Researcher: The target is the bacterial RNA polymerase sigma factor 70 region 4 type 2 domain-containing protein.
Target sequence: MSAVAREIPVDPDHLARRPASEAQRSEKQEAIVDAVEELPELERSVVELLIWGGLTKVEVAEHLGISRSYVHKLWRRARVLLKGQLSDNN
Starting binder: QKFISKKRAKRFLKFLRRLMKKLKKKGKANKKDLRIAKRGIKELENEVKRSPRIDRRLFAAKAAAILAALRGNPKLYKRILRLQAKYKAALNAQ

The predicted pose of the binder on its target:
Amino acid sequence: MSAVAREIPVDPDHLARRPASEAQRSEKQEAIVDAVEELPELERSVVELLIWGGLTKVEVAEHLGISRSYVHKLWRRARVLLKGQLSDNN
Amino acid sequence: QKFISKKRAKRFLKFLRRLMKKLKKKGKANKKDLRIAKRGIKELENEVKRSPRIDRRLFAAKAAAILAALRGNPKLYKRILRLQAKYKAALNAQ
Repeated sequence: MSAVAREIPVDPDHLARRPASEAQRSEKQEAIVDAVEELPELERSVVELLIWGGLTKVEVAEHLGISRSYVHKLWRRARVLLKGQLSDNN
Repeated sequence: QKFISKKRAKRFLKFLRRLMKKLKKKGKANKKDLRIAKRGIKELENEVKRSPRIDRRLFAAKAAAILAALRGNPKLYKRILRLQAKYKAALNAQ
């Protein structure tokens, strides 16, 4: 009797997991947006165009009026800064 | 590819609207730049809705110009407007 009731049980974790999972995605997305805002201007532009803009690095270089090799450098610096920022923000 | 999916285009436009609201709330963008961005976003949203195919490069230039306006960068804004004209001319030559 009791074991059967526990096996059927309304699983609040099942229902709450969907809302909690959605809240976790939204929180991560907001943290990334906040971290990007804190980047130096040029690194921020590179990230915004790559991540949300869907541009290639060659196209980012064309839009920003800088070399492709400089875009690569800015992208690498941006990833280091974002990693530090997001780790600190847990 | 030559075209951007509507899903990808809408994602970029959603980001631009979110950024516009954030900058307005923080007082980090002047009224002229916000007006330019709001109109540009609306026009690009309508283009995404009406058009069966969206040229990726031209879309990216239009969206990047909105971003430059939101960031208060008139030199970059003008550069990207020139790129838009170049990409549009290339499309018309096809």
All structures and binding outcomes discussed here are a prediction model's output; no assay has measured any of them.

The first variant joins R18K + L67F + K86N. In the binder, R18 on helix 1 is only loosely near the target's Q29, E30 and V33, L67 on helix 3 rests against E48, and K86 on helix 4 forms a salt bridge with E62. What happens?

Modeller: The variant is much less likely to bind, by the model, so the starting design remains the current lead. The prediction gives no dependable placement, and so no new contacts to read. Asparagine cannot replace lysine's charge opposite E62, which may contribute, but the three replacements can't be separated.

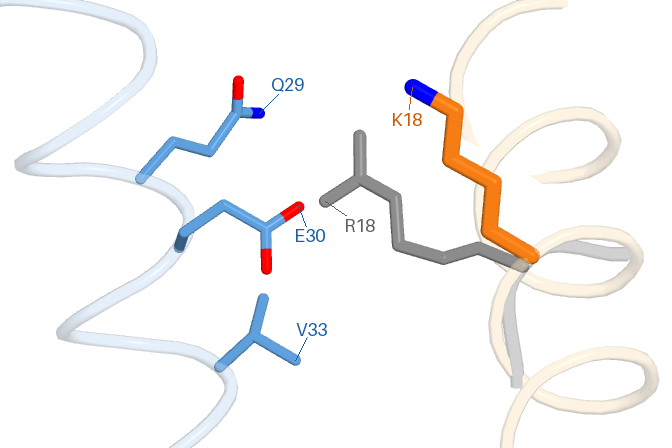
The binder's R18K near the target's Q29, E30 and V33, with the old side chain gray, the new one orange and the target blue, the variant laid onto the earlier design's pose. These views use one predicted model apiece and draw its polar contacts as dashes; a bond that most other predictions lack is treated as absent in the text.

Researcher: Next, R18K + R79Q + L83F. On helix 4, R79's side chain hydrogen-bonds to the backbone of the target's E62 and H63 and lies against G65, while L83 covers E62 and H63. R18 is as before.

Modeller: This one is strongly disfavored by the calculation, and the current lead stays. Again the model can't settle the complex. Phenylalanine is bulkier than leucine and may fit poorly at 83, though that is a guess with two other changes present.

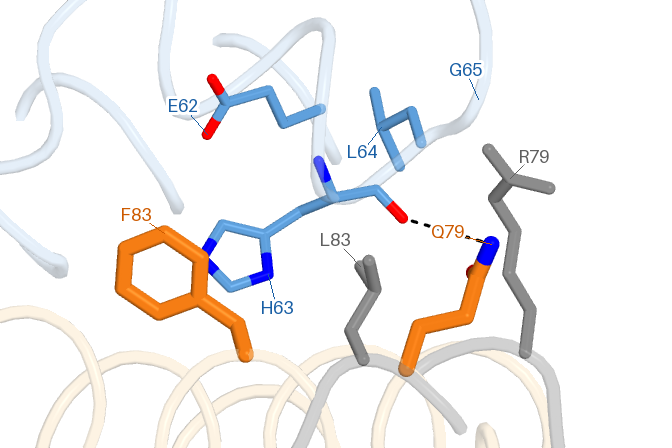
The binder's R79Q and L83F beside the target's E62, H63, L64 and G65.

Researcher: What about K22M + A61V + R79S? K22 on helix 1 has a salt bridge with the target's D34, A61 on helix 3 just approaches H63, and R79 makes the backbone hydrogen bonds already described.

Modeller: It is a far poorer predicted binder, and nothing is carried forward. No reliable pose emerges. Methionine is uncharged and can't pair with D34, a plausible part of the loss, but the blame is shared among three replacements.

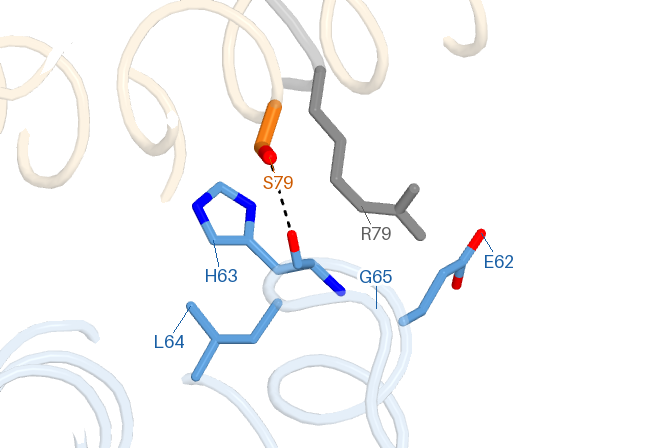
The binder's R79S beside the target's E62, H63, L64 and G65.

Researcher: Now a single replacement, R8A. R8 sits early in helix 1, with only a marginal approach to the target's G54.

Modeller: The variant is more likely to bind, by the model, and becomes the current lead. A8 has no steady contact of its own; elsewhere, the binder's L67 now also rests against the target's L49. Little was lost because R8 did little, but the contacts don't really explain the gain.

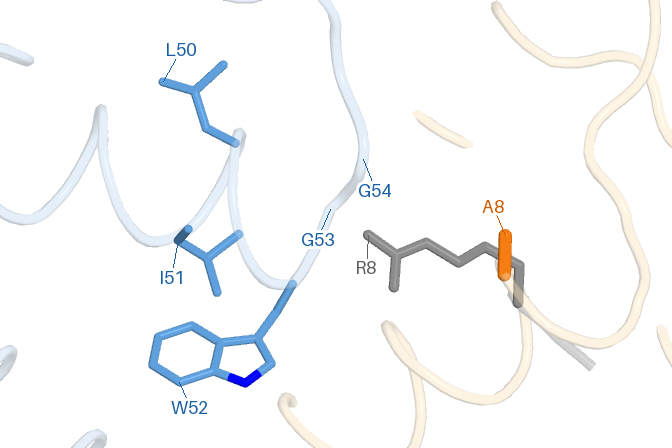
The binder's R8A near the target's L50, I51, W52, G53 and G54.

Researcher: With A8 kept, try R18N + K22N + L83E. R18 is near Q29, E30 and V33, K22 pairs with D34, and L83 lies on E62 and H63.

Modeller: The calculation disfavors it heavily, so the A8 design still leads. The interface is not confidently predicted. Two positive charges disappear and a negative one arrives near the target's E62, so poorer charge matching is a reasonable inference for the set as a whole.

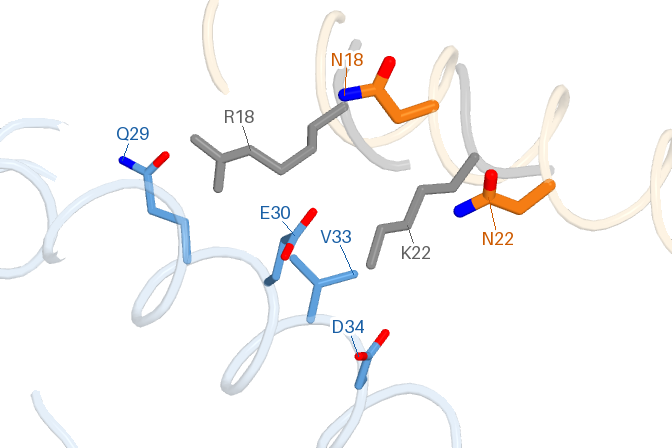
The binder's R18N and K22N beside the target's Q29, E30, V33 and D34.

Researcher: Then F15Y alone. F15, mid-helix 1, rests against the target's E48 and W52.

Modeller: That is a poorer predicted binder, and F15 stays in the current lead. Yet Y15 keeps both contacts, adds V33 and hydrogen-bonds to E48. The binder's L67 loses its contact with L49, but these contacts don't account convincingly for the drop.

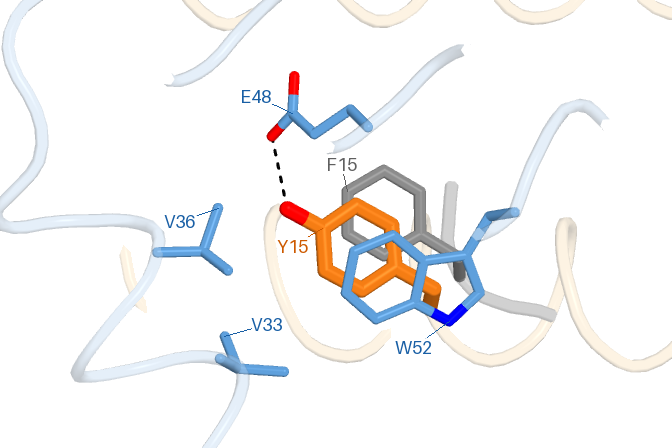
The binder's F15Y among the target's V33, V36, E48 and W52.

Researcher: Suppose the same replacement comes with two others: R11K + F15Y + R56K. R11 on helix 1 hydrogen-bonds through its side chain to the backbone of the target's I51. R56 on helix 3 does likewise with G54 and has a salt bridge with E59.

Modeller: Together they are favored by the calculation, and this variant takes over as the current lead. K56 keeps the E59 salt bridge and gains contact with L55; Y15 again reaches V33, E48 and W52 and hydrogen-bonds to E48. K11 is only near W52. The binder's R18 now engages Q29, E30 and V33, while L67, L76 and R79 each lose a contact. Better charge pairing by R18 with E30 may help, but no single replacement earns the credit.

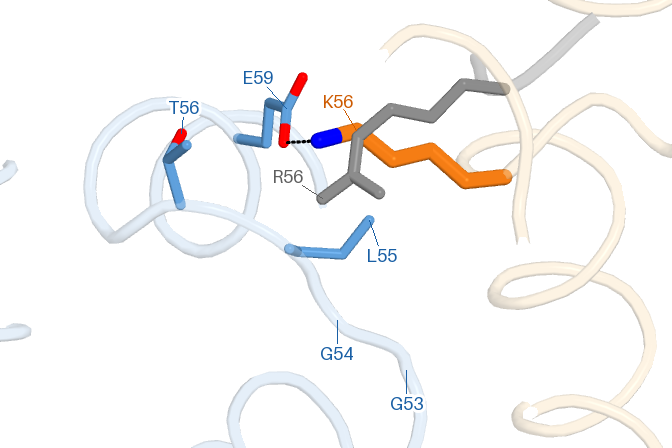
The binder's R56K near the target's G53, G54, L55, T56 and E59.

Researcher: From that lead, K56V + R71Q + K86S. K56 touches L55 and pairs with E59; R71 on helix 3 has salt bridges with E37 and E48, despite lying close to the like-charged R44; K86 pairs with E62.

Modeller: Much less likely to bind, by the model, so the lead holds. The predicted complex is too uncertain to read. All three replacements remove a positive charge that faced target glutamates, so lost charge pairing is a fair inference, with the shares unknown.

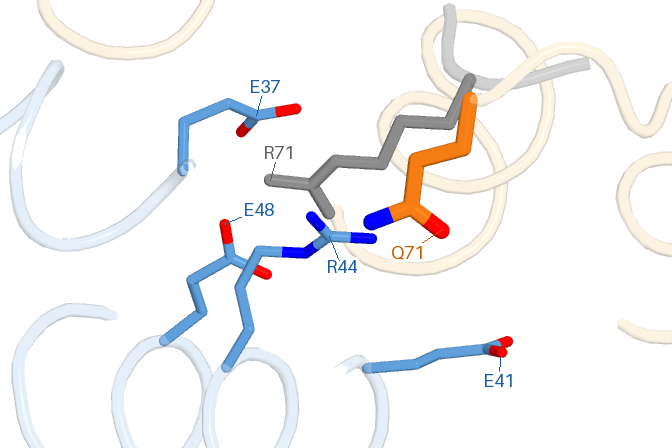
The binder's R71Q near the target's E37, E41, R44 and E48, the variant laid onto the earlier design's pose.

Researcher: Does Y15F, alone, undo anything? Y15 touches V33, E48 and W52 and hydrogen-bonds to E48.

Modeller: Yes: the variant is a far poorer predicted binder, and Y15 is retained. The model no longer places the binder with confidence. Phenylalanine lacks the hydroxyl needed for the E48 hydrogen bond, which probably matters here. Since F15Y alone was disfavored earlier, tyrosine's value seems to depend on its surroundings, including residues 11 and 56.

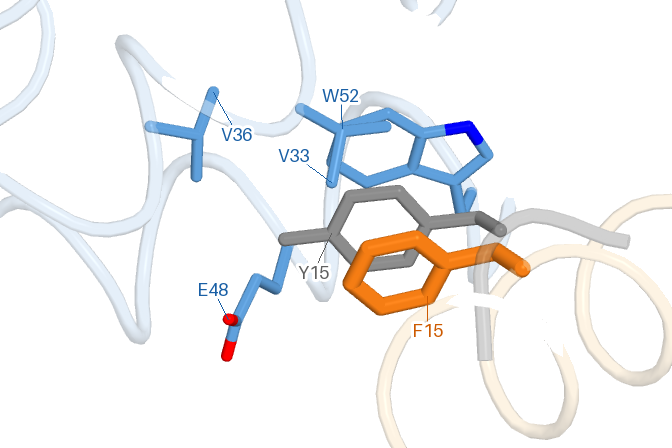
The binder's Y15F among the target's V33, V36, E48 and W52.

Researcher: Consider K26R + A61V + L83F. K26 on helix 1 is loosely near the target's D34, A61 near H63, and L83 rests on H63.

Modeller: The calculation comes out strongly against it, leaving the lead unchanged. No trustworthy set of contacts results. K26R preserves charge, whereas the other two add bulk near H63; crowding there is possible, but not isolated.

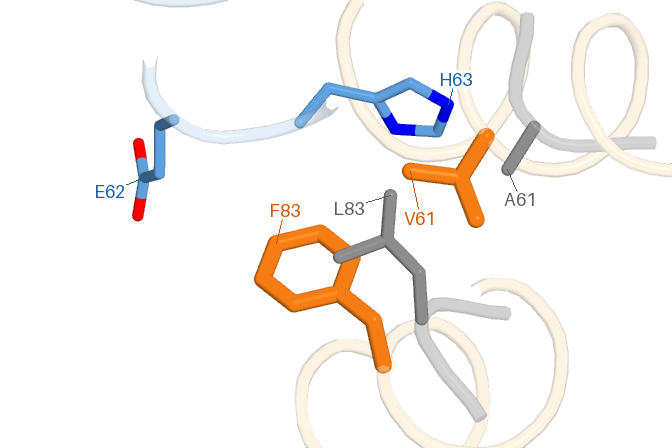
The binder's L83F and A61V near the target's E62 and H63.

Researcher: And R71N on its own, given R71's salt bridges with E37 and E48?

Modeller: This single replacement makes the variant far less likely to bind, by the model, and R71 stays. The pose becomes unreliable. Asparagine is shorter and uncharged, so it can't form those salt bridges; their loss is the likeliest reason.

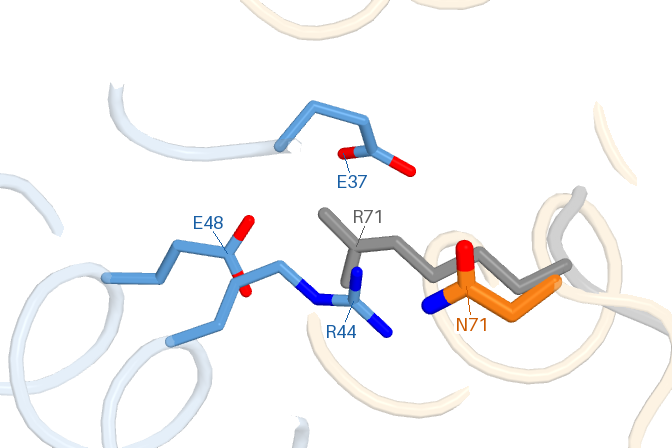
The binder's R71N near the target's E37, R44 and E48, the variant laid onto the earlier design's pose.

Researcher: Next is Y15N + K56R + L83D. Y15 has its aromatic contacts and E48 hydrogen bond, K56 its L55 contact and E59 salt bridge, and L83 its contact with H63.

Modeller: It is a much poorer predicted binder; the current lead survives. The whole pose shifts. N15 keeps only W52, R56 keeps the E59 salt bridge, and D83 hydrogen-bonds to H63 but sits near the like-charged E62. Losing the aromatic ring at 15 could be costly, though the three effects are mixed.

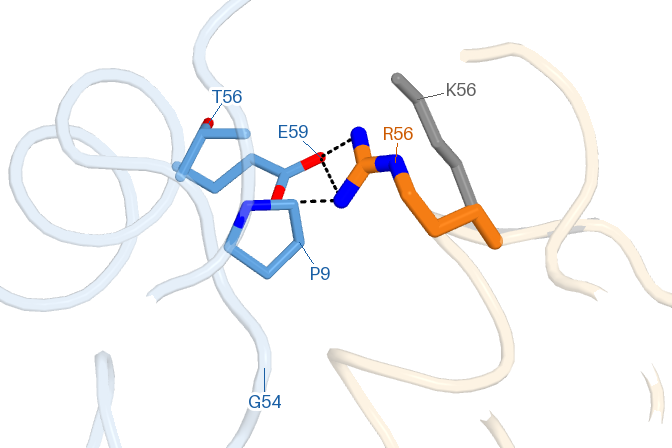
The binder's K56R near the target's P9, G54, T56 and E59, with the old binder laid onto the new pose.

Researcher: Try R57H + A64S + L67I, all on helix 3. R57 lies along the target's E59 and pairs with E62, A64 is loosely near H63, and L67 rests against E48.

Modeller: Strongly disfavored by the calculation, so none of these is carried forward. H57 exchanges the E62 salt bridge for a hydrogen bond to E59, I67 still meets E48, and S64 comes only loosely near L49 and H63. On helix 1, L19 and K22 lose some contacts. These changes look too modest to explain so large a drop.

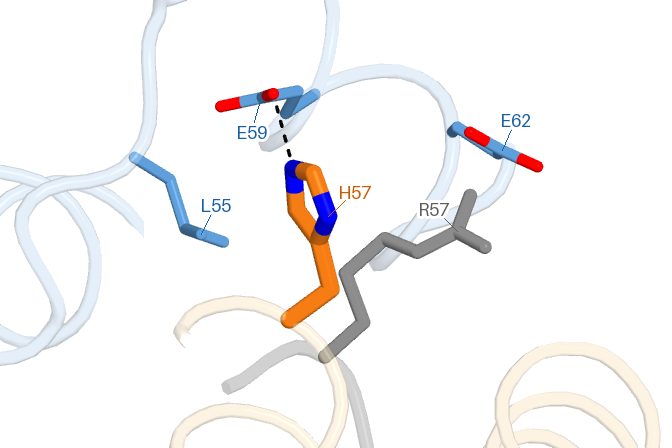
The binder's R57H near the target's L55, E59 and E62.

Researcher: What of L19V + A64M + I80N? L19 rests against the target's V33 and E37, A64 is loosely near H63, and I80 on helix 4 has no steady contact.

Modeller: The trio is a better predicted binder and becomes the current lead. M64 reaches S45, E48 and L49, and N80 hydrogen-bonds to H63, while V19 retains only faint contact. Methionine's longer nonpolar side chain probably covers more surface than alanine, but the gain belongs to the trio. The binder's R18 and K22 both lose salt bridges with E30.

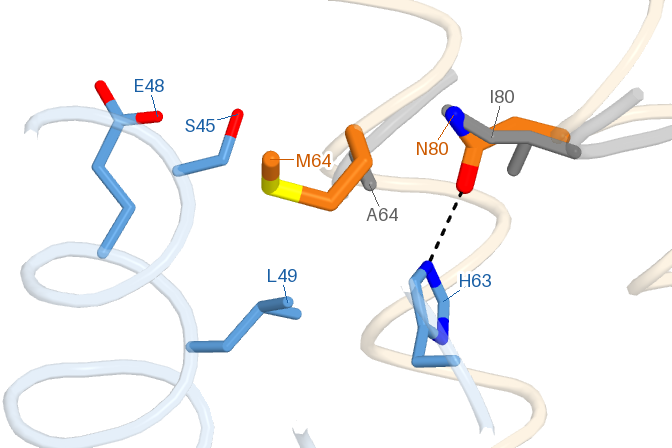
The binder's A64M and I80N near the target's S45, E48, L49 and H63.

Researcher: On that lead, K26R + L67E + R71E. K26 is loosely near the target's E38, L67 loosely near E48, and R71 pairs with E37 and E48.

Modeller: By the model, binding is much less likely, and the lead stands. E67 and E71 both form salt bridges with R44, but E67 sits near E48 and E71 near E41. Repulsion between like charges probably outweighs the new pairing; R26 makes no steady contact.

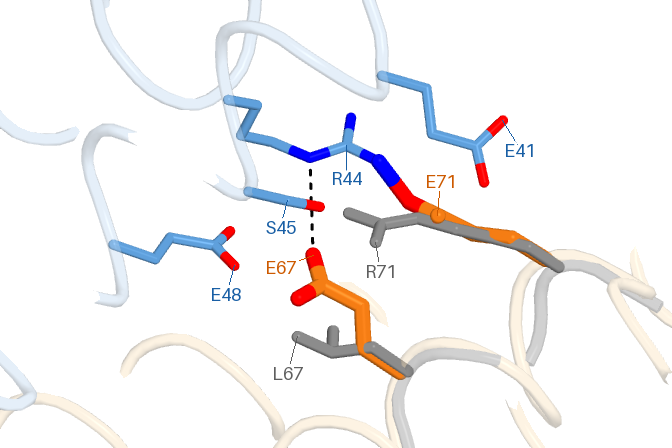
The binder's R71E and L67E near the target's E41, R44, S45 and E48, with the old binder laid onto the new pose.

Researcher: Then Y15F + K56R + M64A. Y15 holds V33, E48 and W52; K56 has its side-chain hydrogen bond to G54's backbone, the E59 salt bridge and contact with L55; M64 covers S45, E48 and L49.

Modeller: The variant is a poorer predicted binder, so all three lead residues stay. F15 keeps its packing but not the E48 hydrogen bond, R56 keeps both polar links, and A64 is only loosely near H63. Reduced coverage by the smaller alanine may contribute, alongside the lost hydrogen bond.

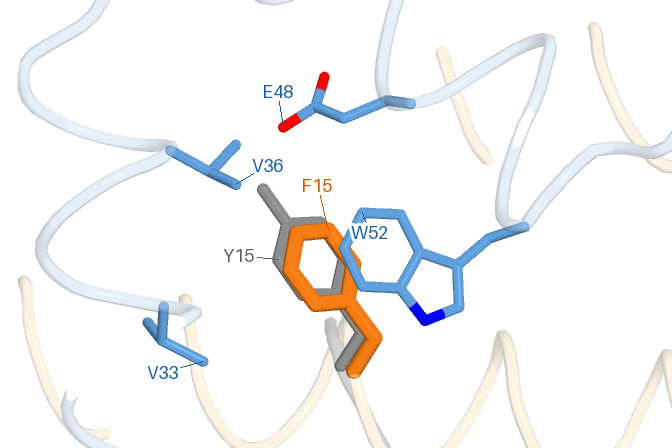
The binder's Y15F among the target's V33, V36, E48 and W52.

Researcher: How does R57L do alone, with R57 paired to the target's E62?

Modeller: It is neither favored nor disfavored by the calculation; the current lead remains. L57 gives up the salt bridge but rests on L55 and E59. Nonpolar contact may roughly offset the lost charge pairing.

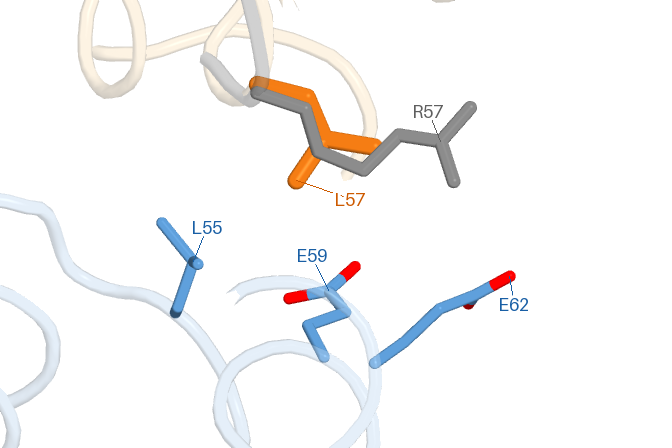
The binder's R57L near the target's L55, E59 and E62.

Researcher: And R18K + L23V + R79E? R18 hydrogen-bonds to Q29 and touches V33, L23 on helix 1 rests against E37, and R79's side chain hydrogen-bonds to H63's backbone.

Modeller: About as likely to bind as the lead, by the model, so the lead is kept. K18 retains the Q29 hydrogen bond and V33 contact, but V23 and E79 have no steady contact, and K86 loses its salt bridge with E62. The lost contacts may be peripheral, or small effects may cancel.

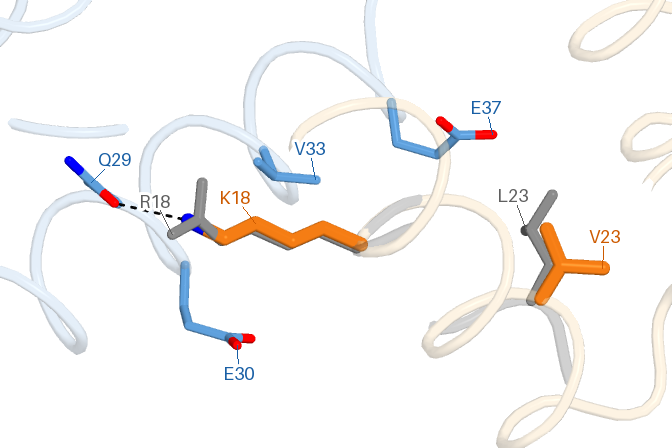
The binder's R18K and L23V near the target's Q29, E30, V33 and E37.

Researcher: What does R79I show by itself?

Modeller: The prediction is essentially level, and R79 remains in the lead. I79 makes no steady contact. Isoleucine's nonpolar side chain can't replace the hydrogen bond to H63's backbone, so that bond seems to add little here.

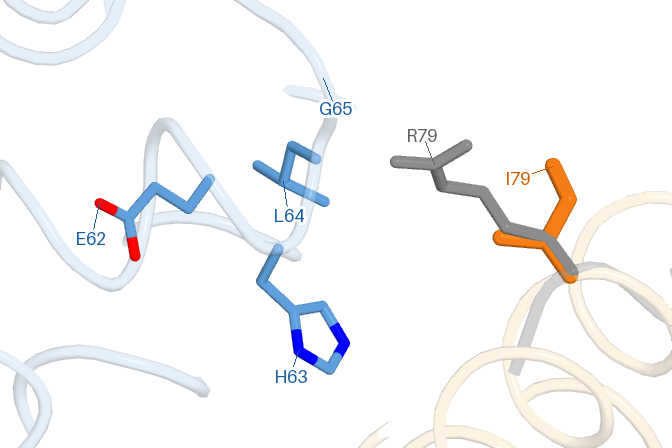
The binder's R79I near the target's E62, H63, L64 and G65.

Researcher: Which design is best overall, and what should a reader take from it?

Modeller: The best is the lead formed by L19V + A64M + I80N on top of the earlier gains. It is a far better predicted binder than the start, with a confidently modelled interface.
Final binder: QKFISKKAAKKFLKYLRRVMKKLKKKGKANKKDLRIAKRGIKELENEVKRSPRIDKRLFAAKAMAILAALRGNPKLYKRNLRLQAKYKAALNAQ

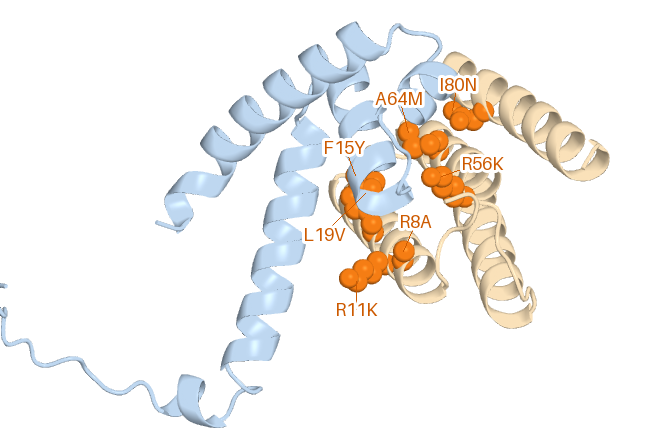
The whole final complex, target pale blue and binder pale orange, with side chains that differ from the start shown as orange spheres.

Researcher: So what does this target want from a binder?

Modeller: The predictions favor a positively charged binder face against the target's many glutamates. R71 is the clearest case: R71N alone is heavily disfavored, and the glutamine and glutamate variants also fail in company. Keep arginine there. At 56, a lysine or arginine can pair with E59; K22 opposite D34 is worth keeping, though its replacements were never tested alone.

Position 15 favors an aromatic residue against V33, E48 and W52. Tyrosine suits the final surroundings, but not the earlier design by itself. At 64, methionine offers useful nonpolar coverage of S45, E48 and L49, with its separate contribution unproven.

Positions 57 and 79 look more forgiving in the final design: R57L and R79I each leave the prediction level. Avoid acids at 67 and 71, near E48 and E41, and be cautious about acids or extra bulk at 83, where every replacement came in a losing combination. Finally, a new contact is no guarantee: F15Y gained some and still fell, while R8A improved the prediction at a residue that scarcely met the target.